Interviewer: The target is Immunity protein 74 from Bacillota, possibly a single domain of it: MKITGGSNYIKFDLENGYVLKANGEMLVGNKFAVYRDSMKFWEAPHQNEEITEAQIIDIIEKVKRNTSNGTVQILFD

The starting binder is a nanobody, numbered sequentially rather than by an antibody scheme: QVQLQESGGGLVQAGGSLRLSCAASGGTDSILLMGWFRQAPGKEREFVAASSLKDPTPYYADSVRGRFTISRDNAKNTVYLEMNSLKPEDTAVYYCAASKTFTVDPDDPEVYGFWGQGTQVTVSS

Here is the predicted structure of the unmutated complex.
């Protein structure tokens, strides 16, 4: 899974054709806070599919296993 | 639109030191990550070092850790690569790179949307 983002968004690229864009905010100390209620819809071509709770949990668990010691720490509200 | 200009390359003997500079211009307020990559003749481009720009945290390839230091001049939108204890295997074209995104994989060249033209570093034995 590849993770990129900007000042107010984050993208979770599952590397299988599915990318989730969520809202959030950059915090002091190289942290990004994800607004969990914004984890809803896949990007094109899957924009008509809604992400499930099981898929959200799976993304969160994958992020937690990938503990950042580099450029950013990702937090879920 | 973002433009990167490297400088400071040259010829140096093994054990010597060089300082590379990368000046960024054009839309620099949105740059979140800057890094250095290198490419020797006949080899693939490899990661050297990167730093986040908001709260600087350096990241190094294992092959340069302890010898190279990445730093930033906040006033000049410039990053530096101080290279010490240079070896012949450090001979390469060094490229500055920048991204408007943060990432958990700063060693992935696909993260970087902007690249300099490169500066040659040659370390003689």

What does the site look like?

Designer: It includes target strand residues K2 to G5, Y9 to K11, M26, F32, V72 and I74, along with loop residues G6, S7, N30 and N69 to T71. The nanobody reaches it with its binding loops, CDR1, CDR2 and CDR3. The structures are models, so every effect on binding is a prediction, not a measurement.

Interviewer: Start with L33F. Binder L33, in CDR1, only grazes target T71. Is the change bad news for binding?

Designer: Yes, predicted binding suffers. The mutant has no reliable pose, so contacts can't tell us why, though the ring may be too bulky here. We keep the starting design.

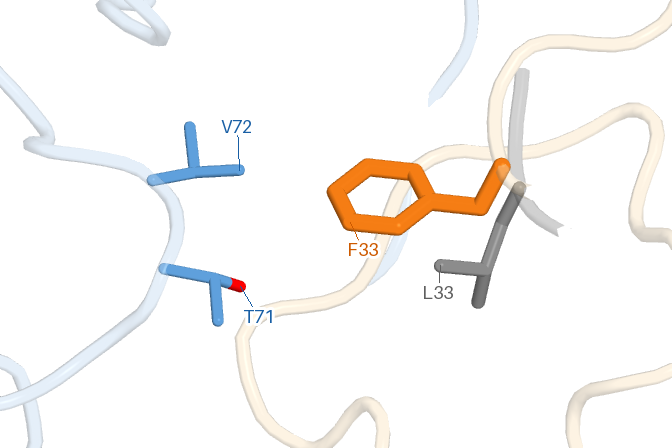
L33F near target T71 and V72, with the old side chain gray, the new one orange and target residues blue. Here and below, any dashes link polar atoms that lie close in one sampled model; a bond that most other predictions lack is treated as absent in the text.

Interviewer: Binder D108, in CDR3, forms a salt bridge with target K2. How would you classify D108V?

Designer: As strongly affinity-reducing, by prediction, and no trustworthy pose emerges. Valine can't pair with lysine's positive charge, which probably accounts for the loss. D108 stays.

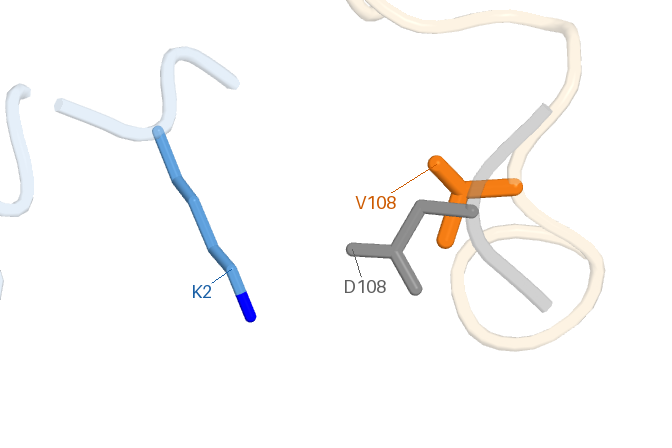
D108V beside target K2.

Interviewer: Nearby, binder E110 also pairs with target K2. Does E110W strengthen or weaken the complex?

Designer: It weakens the modeled complex, and the binder's placement is again uncertain. Trading the negative charge for a large neutral ring presumably costs the attraction to K2. The starting design is still the best so far.

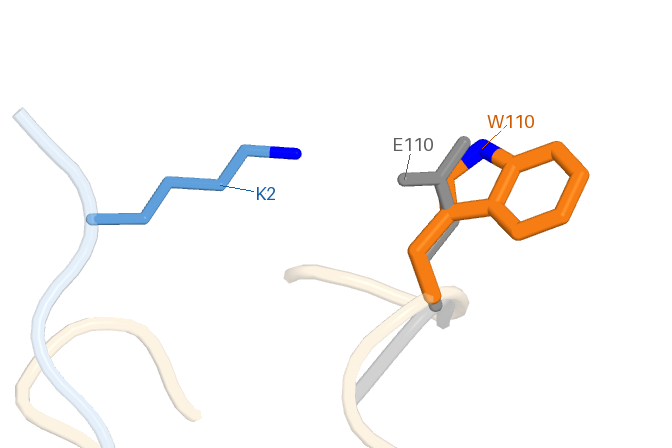
E110W beside target K2.

Interviewer: Take L32F+F102W. Binder L32 rests on target G6. Binder F102, in CDR3, lies against target T4, G5, G6, I10, M26, F32 and V72, with a backbone hydrogen bond to G5. Which way does affinity move?

Designer: Upward, in the prediction. W102 keeps those contacts, reaches I3 and hydrogen-bonds to the G6 backbone, while the binder's new F32 covers G6 and S7. Glycines leave the backbone exposed to flat rings, and tryptophan may fill the adjoining hydrophobic patch better. Neither change can take sole credit, and both enter the best design so far.

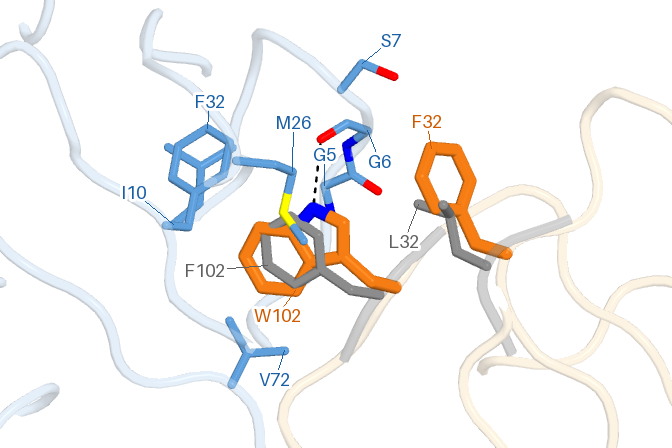
L32F+F102W with target G5, G6, S7, I10, M26, F32 and V72.

Interviewer: Binder T101, in CDR3, brushes target T4, G5 and Y9. Explain what T101E does to binding.

Designer: It enhances predicted binding. E101 packs against those residues, hydrogen-bonds to T4 and Y9, and forms a salt bridge with target K11. Its length and charge seem to suit that polar cluster, outweighing binder D55's lost hydrogen bonds to the target backbone at G29 and N30. We carry it forward.

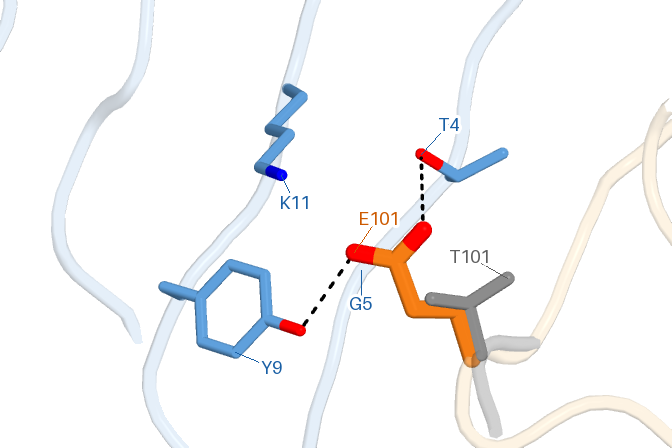
T101E with target T4, G5, Y9 and K11.

Interviewer: D55, in CDR2, now just leans on target N30. Is D55N bad news?

Designer: No, it's neutral news: predicted binding is about the same. N55 still touches N30 and adds a hydrogen bond to the target's G70 backbone, without evident benefit. The charge seems dispensable in this design, and we leave D55 in place.

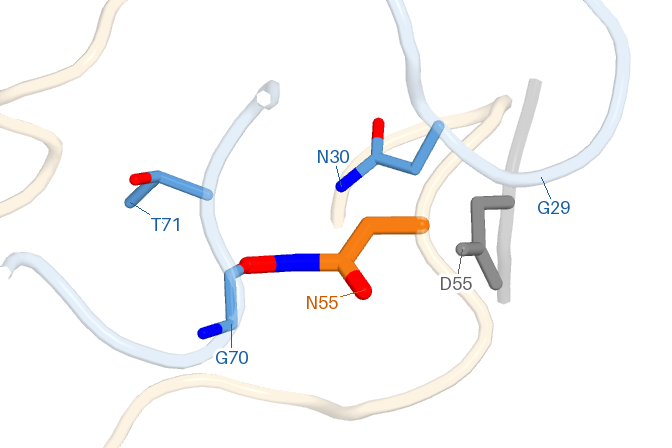
D55N with target G29, N30, G70 and T71.

Interviewer: Its neighbor, binder K54, sits against target M26. Is K54Q enhancing, reducing or neutral?

Designer: Neutral, as computed. Q54 also rests on M26, suggesting that the contact uses the side chain's carbon stem rather than its charge. The best design so far is unchanged.

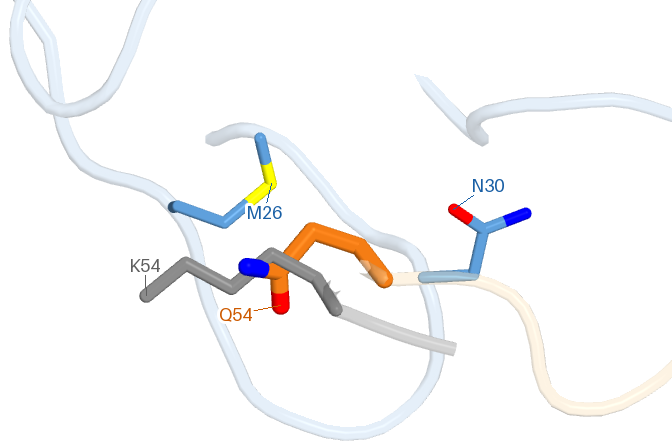
K54Q near target M26 and N30.

Interviewer: Consider Y59Q+W102Y. Binder Y59, in CDR2, lies on target T71, and W102 spans the glycines and hydrophobic patch. Is the complex stronger or weaker?

Designer: Much weaker, by prediction. Q59 only skims target N69. Y102 keeps the backbone pairing with G5 but loses I3, T4, I10 and the other hydrogen bonds to G5 and G6. Binder F32 picks up target M26, evidently not enough. Reduced aromatic packing at either changed position could be responsible, and we keep neither change.

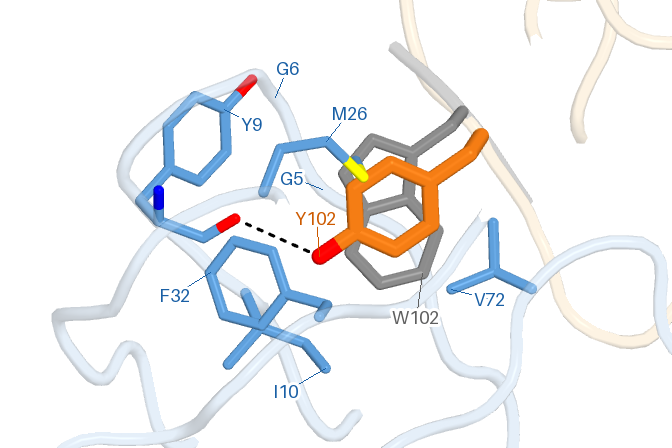
W102Y with target G5, G6, Y9, I10, M26, F32 and V72.

Interviewer: Binder E101 engages target T4, G5, Y9 and K11. Where does affinity go with E101S?

Designer: The computed affinity goes down. S101 barely reaches T4, G5 and Y9, and the hydrogen bonds and salt bridge disappear. Serine is polar, but apparently too short, and it offers K11 no charge. E101 remains.

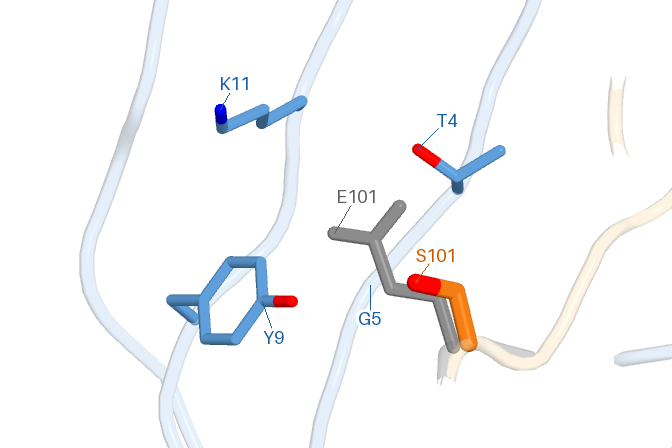
E101S with target T4, G5, Y9 and K11.

Interviewer: Binder F32 covers target G6 and S7, and W102 occupies the patch around I10, M26 and V72. What does F32I+W102R do?

Designer: It severely impairs predicted binding and leaves no dependable pose. Putting arginine's charge against hydrophobic residues is a plausible cause, but losing the ring at binder position 32 may contribute. Both changes are dropped.

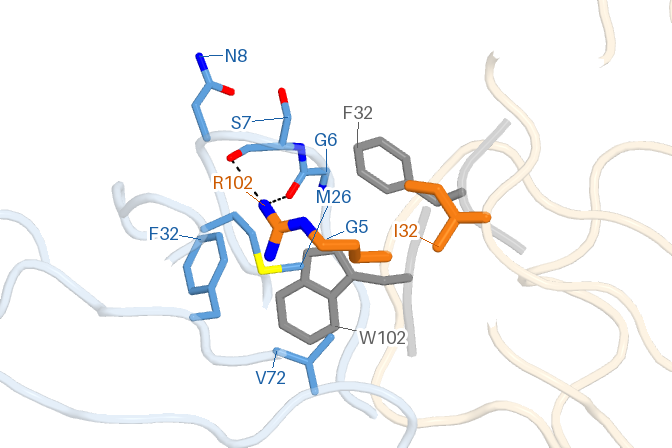
F32I+W102R with target G5, G6, S7, M26, F32 and V72.

Interviewer: In CDR3, binder T103 hydrogen-bonds to the target's I3 backbone, and E110 pairs with K2. Is T103N+E110Q bad news?

Designer: Yes, binding is expected to suffer. N103 retains the I3 bond, but Q110 has no lasting target contact. The pose shifts: binder F32 gains target M26, while D55 loses N30 and E101 loses T4. The missing charge would fit the E110W result, although T103N can't be excluded. We adopt neither.

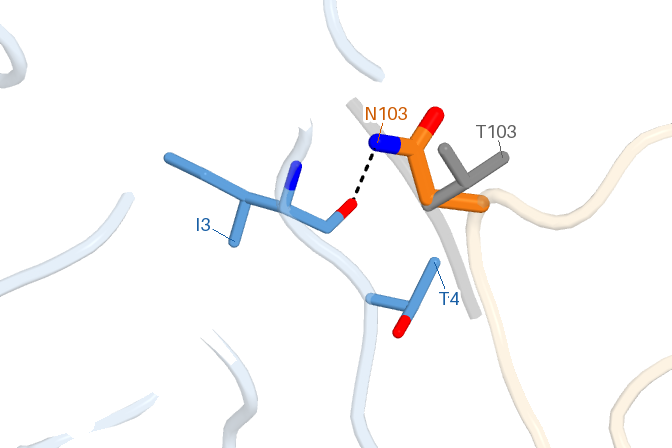
T103N with target I3 and T4.

Interviewer: Binder S52, in CDR2, makes no consistent contact with the target. How do you classify S52F?

Designer: Affinity-enhancing, in the model. F52 packs against target N30, T71 and V72, probably filling space that serine leaves empty. Binder D55 trades its packing on N30 for hydrogen bonds involving G29 and N30, and binder T57 hydrogen-bonds to N30. This becomes the best design so far.

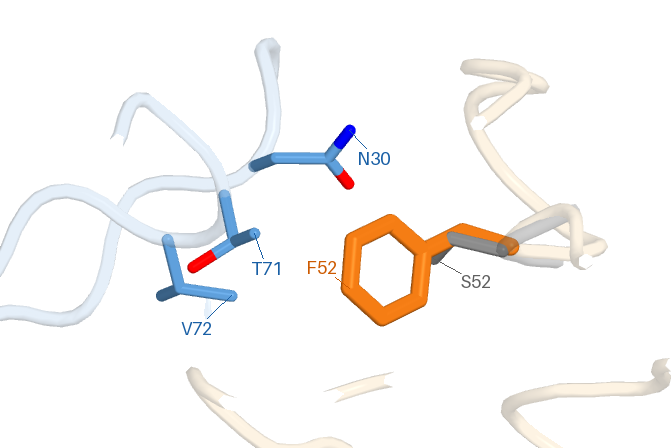
S52F with target N30, T71 and V72.

Interviewer: With D55 making those bonds and E101 still engaging target T4, G5, Y9 and K11, does D55S+E101T strengthen or weaken the complex?

Designer: It's predicted to weaken it greatly. S55 only grazes N30, and T101 only grazes G5 and Y9. The earlier comparisons of glutamate with threonine and serine implicate position 101, but D55's lost bonds may add to the damage. Both changes are discarded.

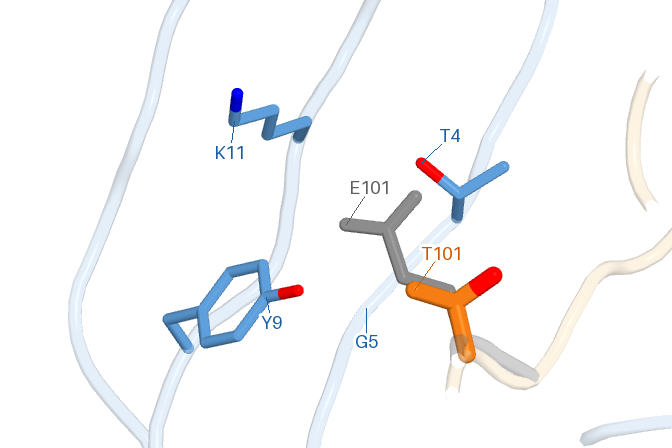
E101T with target T4, G5, Y9 and K11.

Interviewer: Now F52V+D105G. Binder F52 contacts target N30, T71 and V72, while D105, in CDR3, just brushes K2. Which direction does affinity take?

Designer: Upward, by prediction. V52 touches only T71, G105 has no stable contact, and the D55 and T57 hydrogen bonds go. However, binder L53 now settles against target M26, N30 and V72. Valine may make room for that leucine, or glycine may ease the shape of CDR3. We can't separate the effects, and both changes join the best design so far.

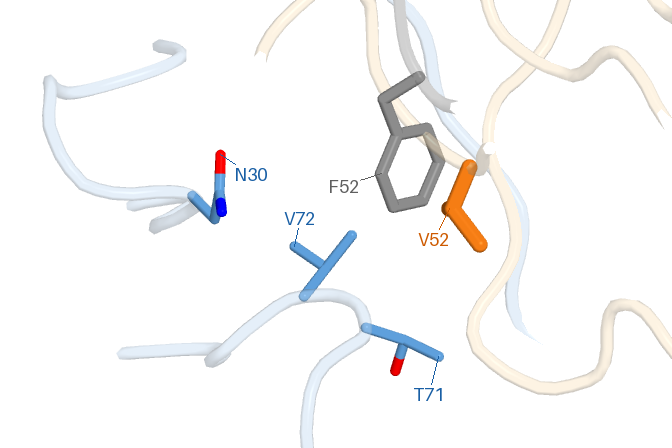
F52V with target N30, T71 and V72.

Interviewer: Binder F32 lies on target G6 and S7. Binder V104, in CDR3, packs against target I3 and hydrogen-bonds to it backbone to backbone. Explain the effect of F32Y+V104E.

Designer: It sharply impairs predicted binding, despite added contacts. The old ones persist, Y32 hydrogen-bonds to the S7 backbone, and E104 reaches V72 and I74 and bonds to the V72 backbone. Stripping water from a charged group among hydrophobic residues may cost more than that bond repays, though the tyrosine could share the blame. Neither is kept.

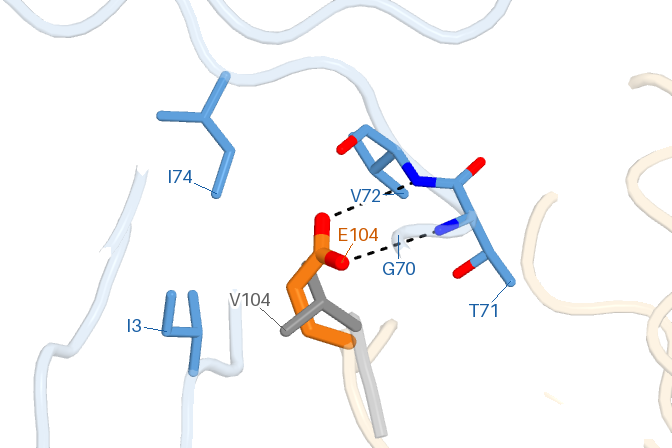
V104E with target I3, G70, T71, V72 and I74.

Interviewer: Binder P58, in CDR2, hardly touches target G70. Is P58T bad news?

Designer: Yes, predicted binding suffers badly. T58 makes no steady contact, and although D55 regains target N30, V52 loses T71 and L53 loses M26 and N30. Proline restricts the backbone, so it may hold this loop in position for its neighbors. P58 stays.

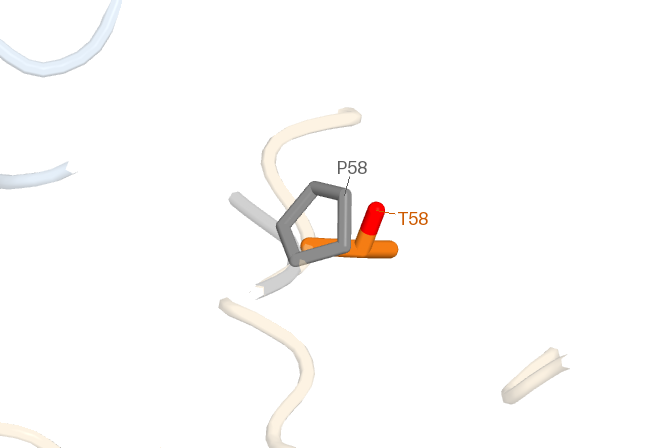
P58T, with no target residue close enough to be drawn.

Interviewer: Which design is best overall?

Designer: The one carrying L32F+S52V+T101E+F102W+D105G. It has a confidently modeled interface and is predicted to bind far better than the start: QVQLQESGGGLVQAGGSLRLSCAASGGTDSIFLMGWFRQAPGKEREFVAASVLKDPTPYYADSVRGRFTISRDNAKNTVYLEMNSLKPEDTAVYYCAASKEWTVGPDDPEVYGFWGQGTQVTVSS

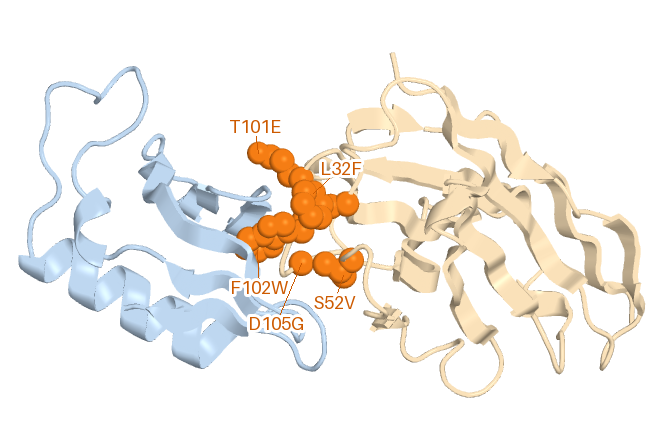
The whole final complex, with the target pale blue, the binder pale orange and side chains that differ from the start as orange spheres.

Interviewer: So what does this target want from a binder?

Designer: The predictions favor a CDR3 that follows the target's first strand, with backbone hydrogen bonds from binder positions 102 and 104. They favor tryptophan at 102 over the glycines and hydrophobic patch, glutamate at 101 reaching target T4, Y9 and K11, and acidic residues at 108 and 110 facing K2. Around that core, the preferred design has phenylalanine at 32 on target G6 and S7, hydrophobic residues at 52 and 53 against T71, M26 and V72, tyrosine at 59, and proline at 58.

They argue against removing the charge at 101, 108 or 110, putting phenylalanine at 33, or replacing that proline with threonine. More tentatively, since the evidence comes from paired changes, they disfavor a smaller ring at 102 and charge at 102 or 104. An extra hydrogen bond alone is no reason to expect tighter binding.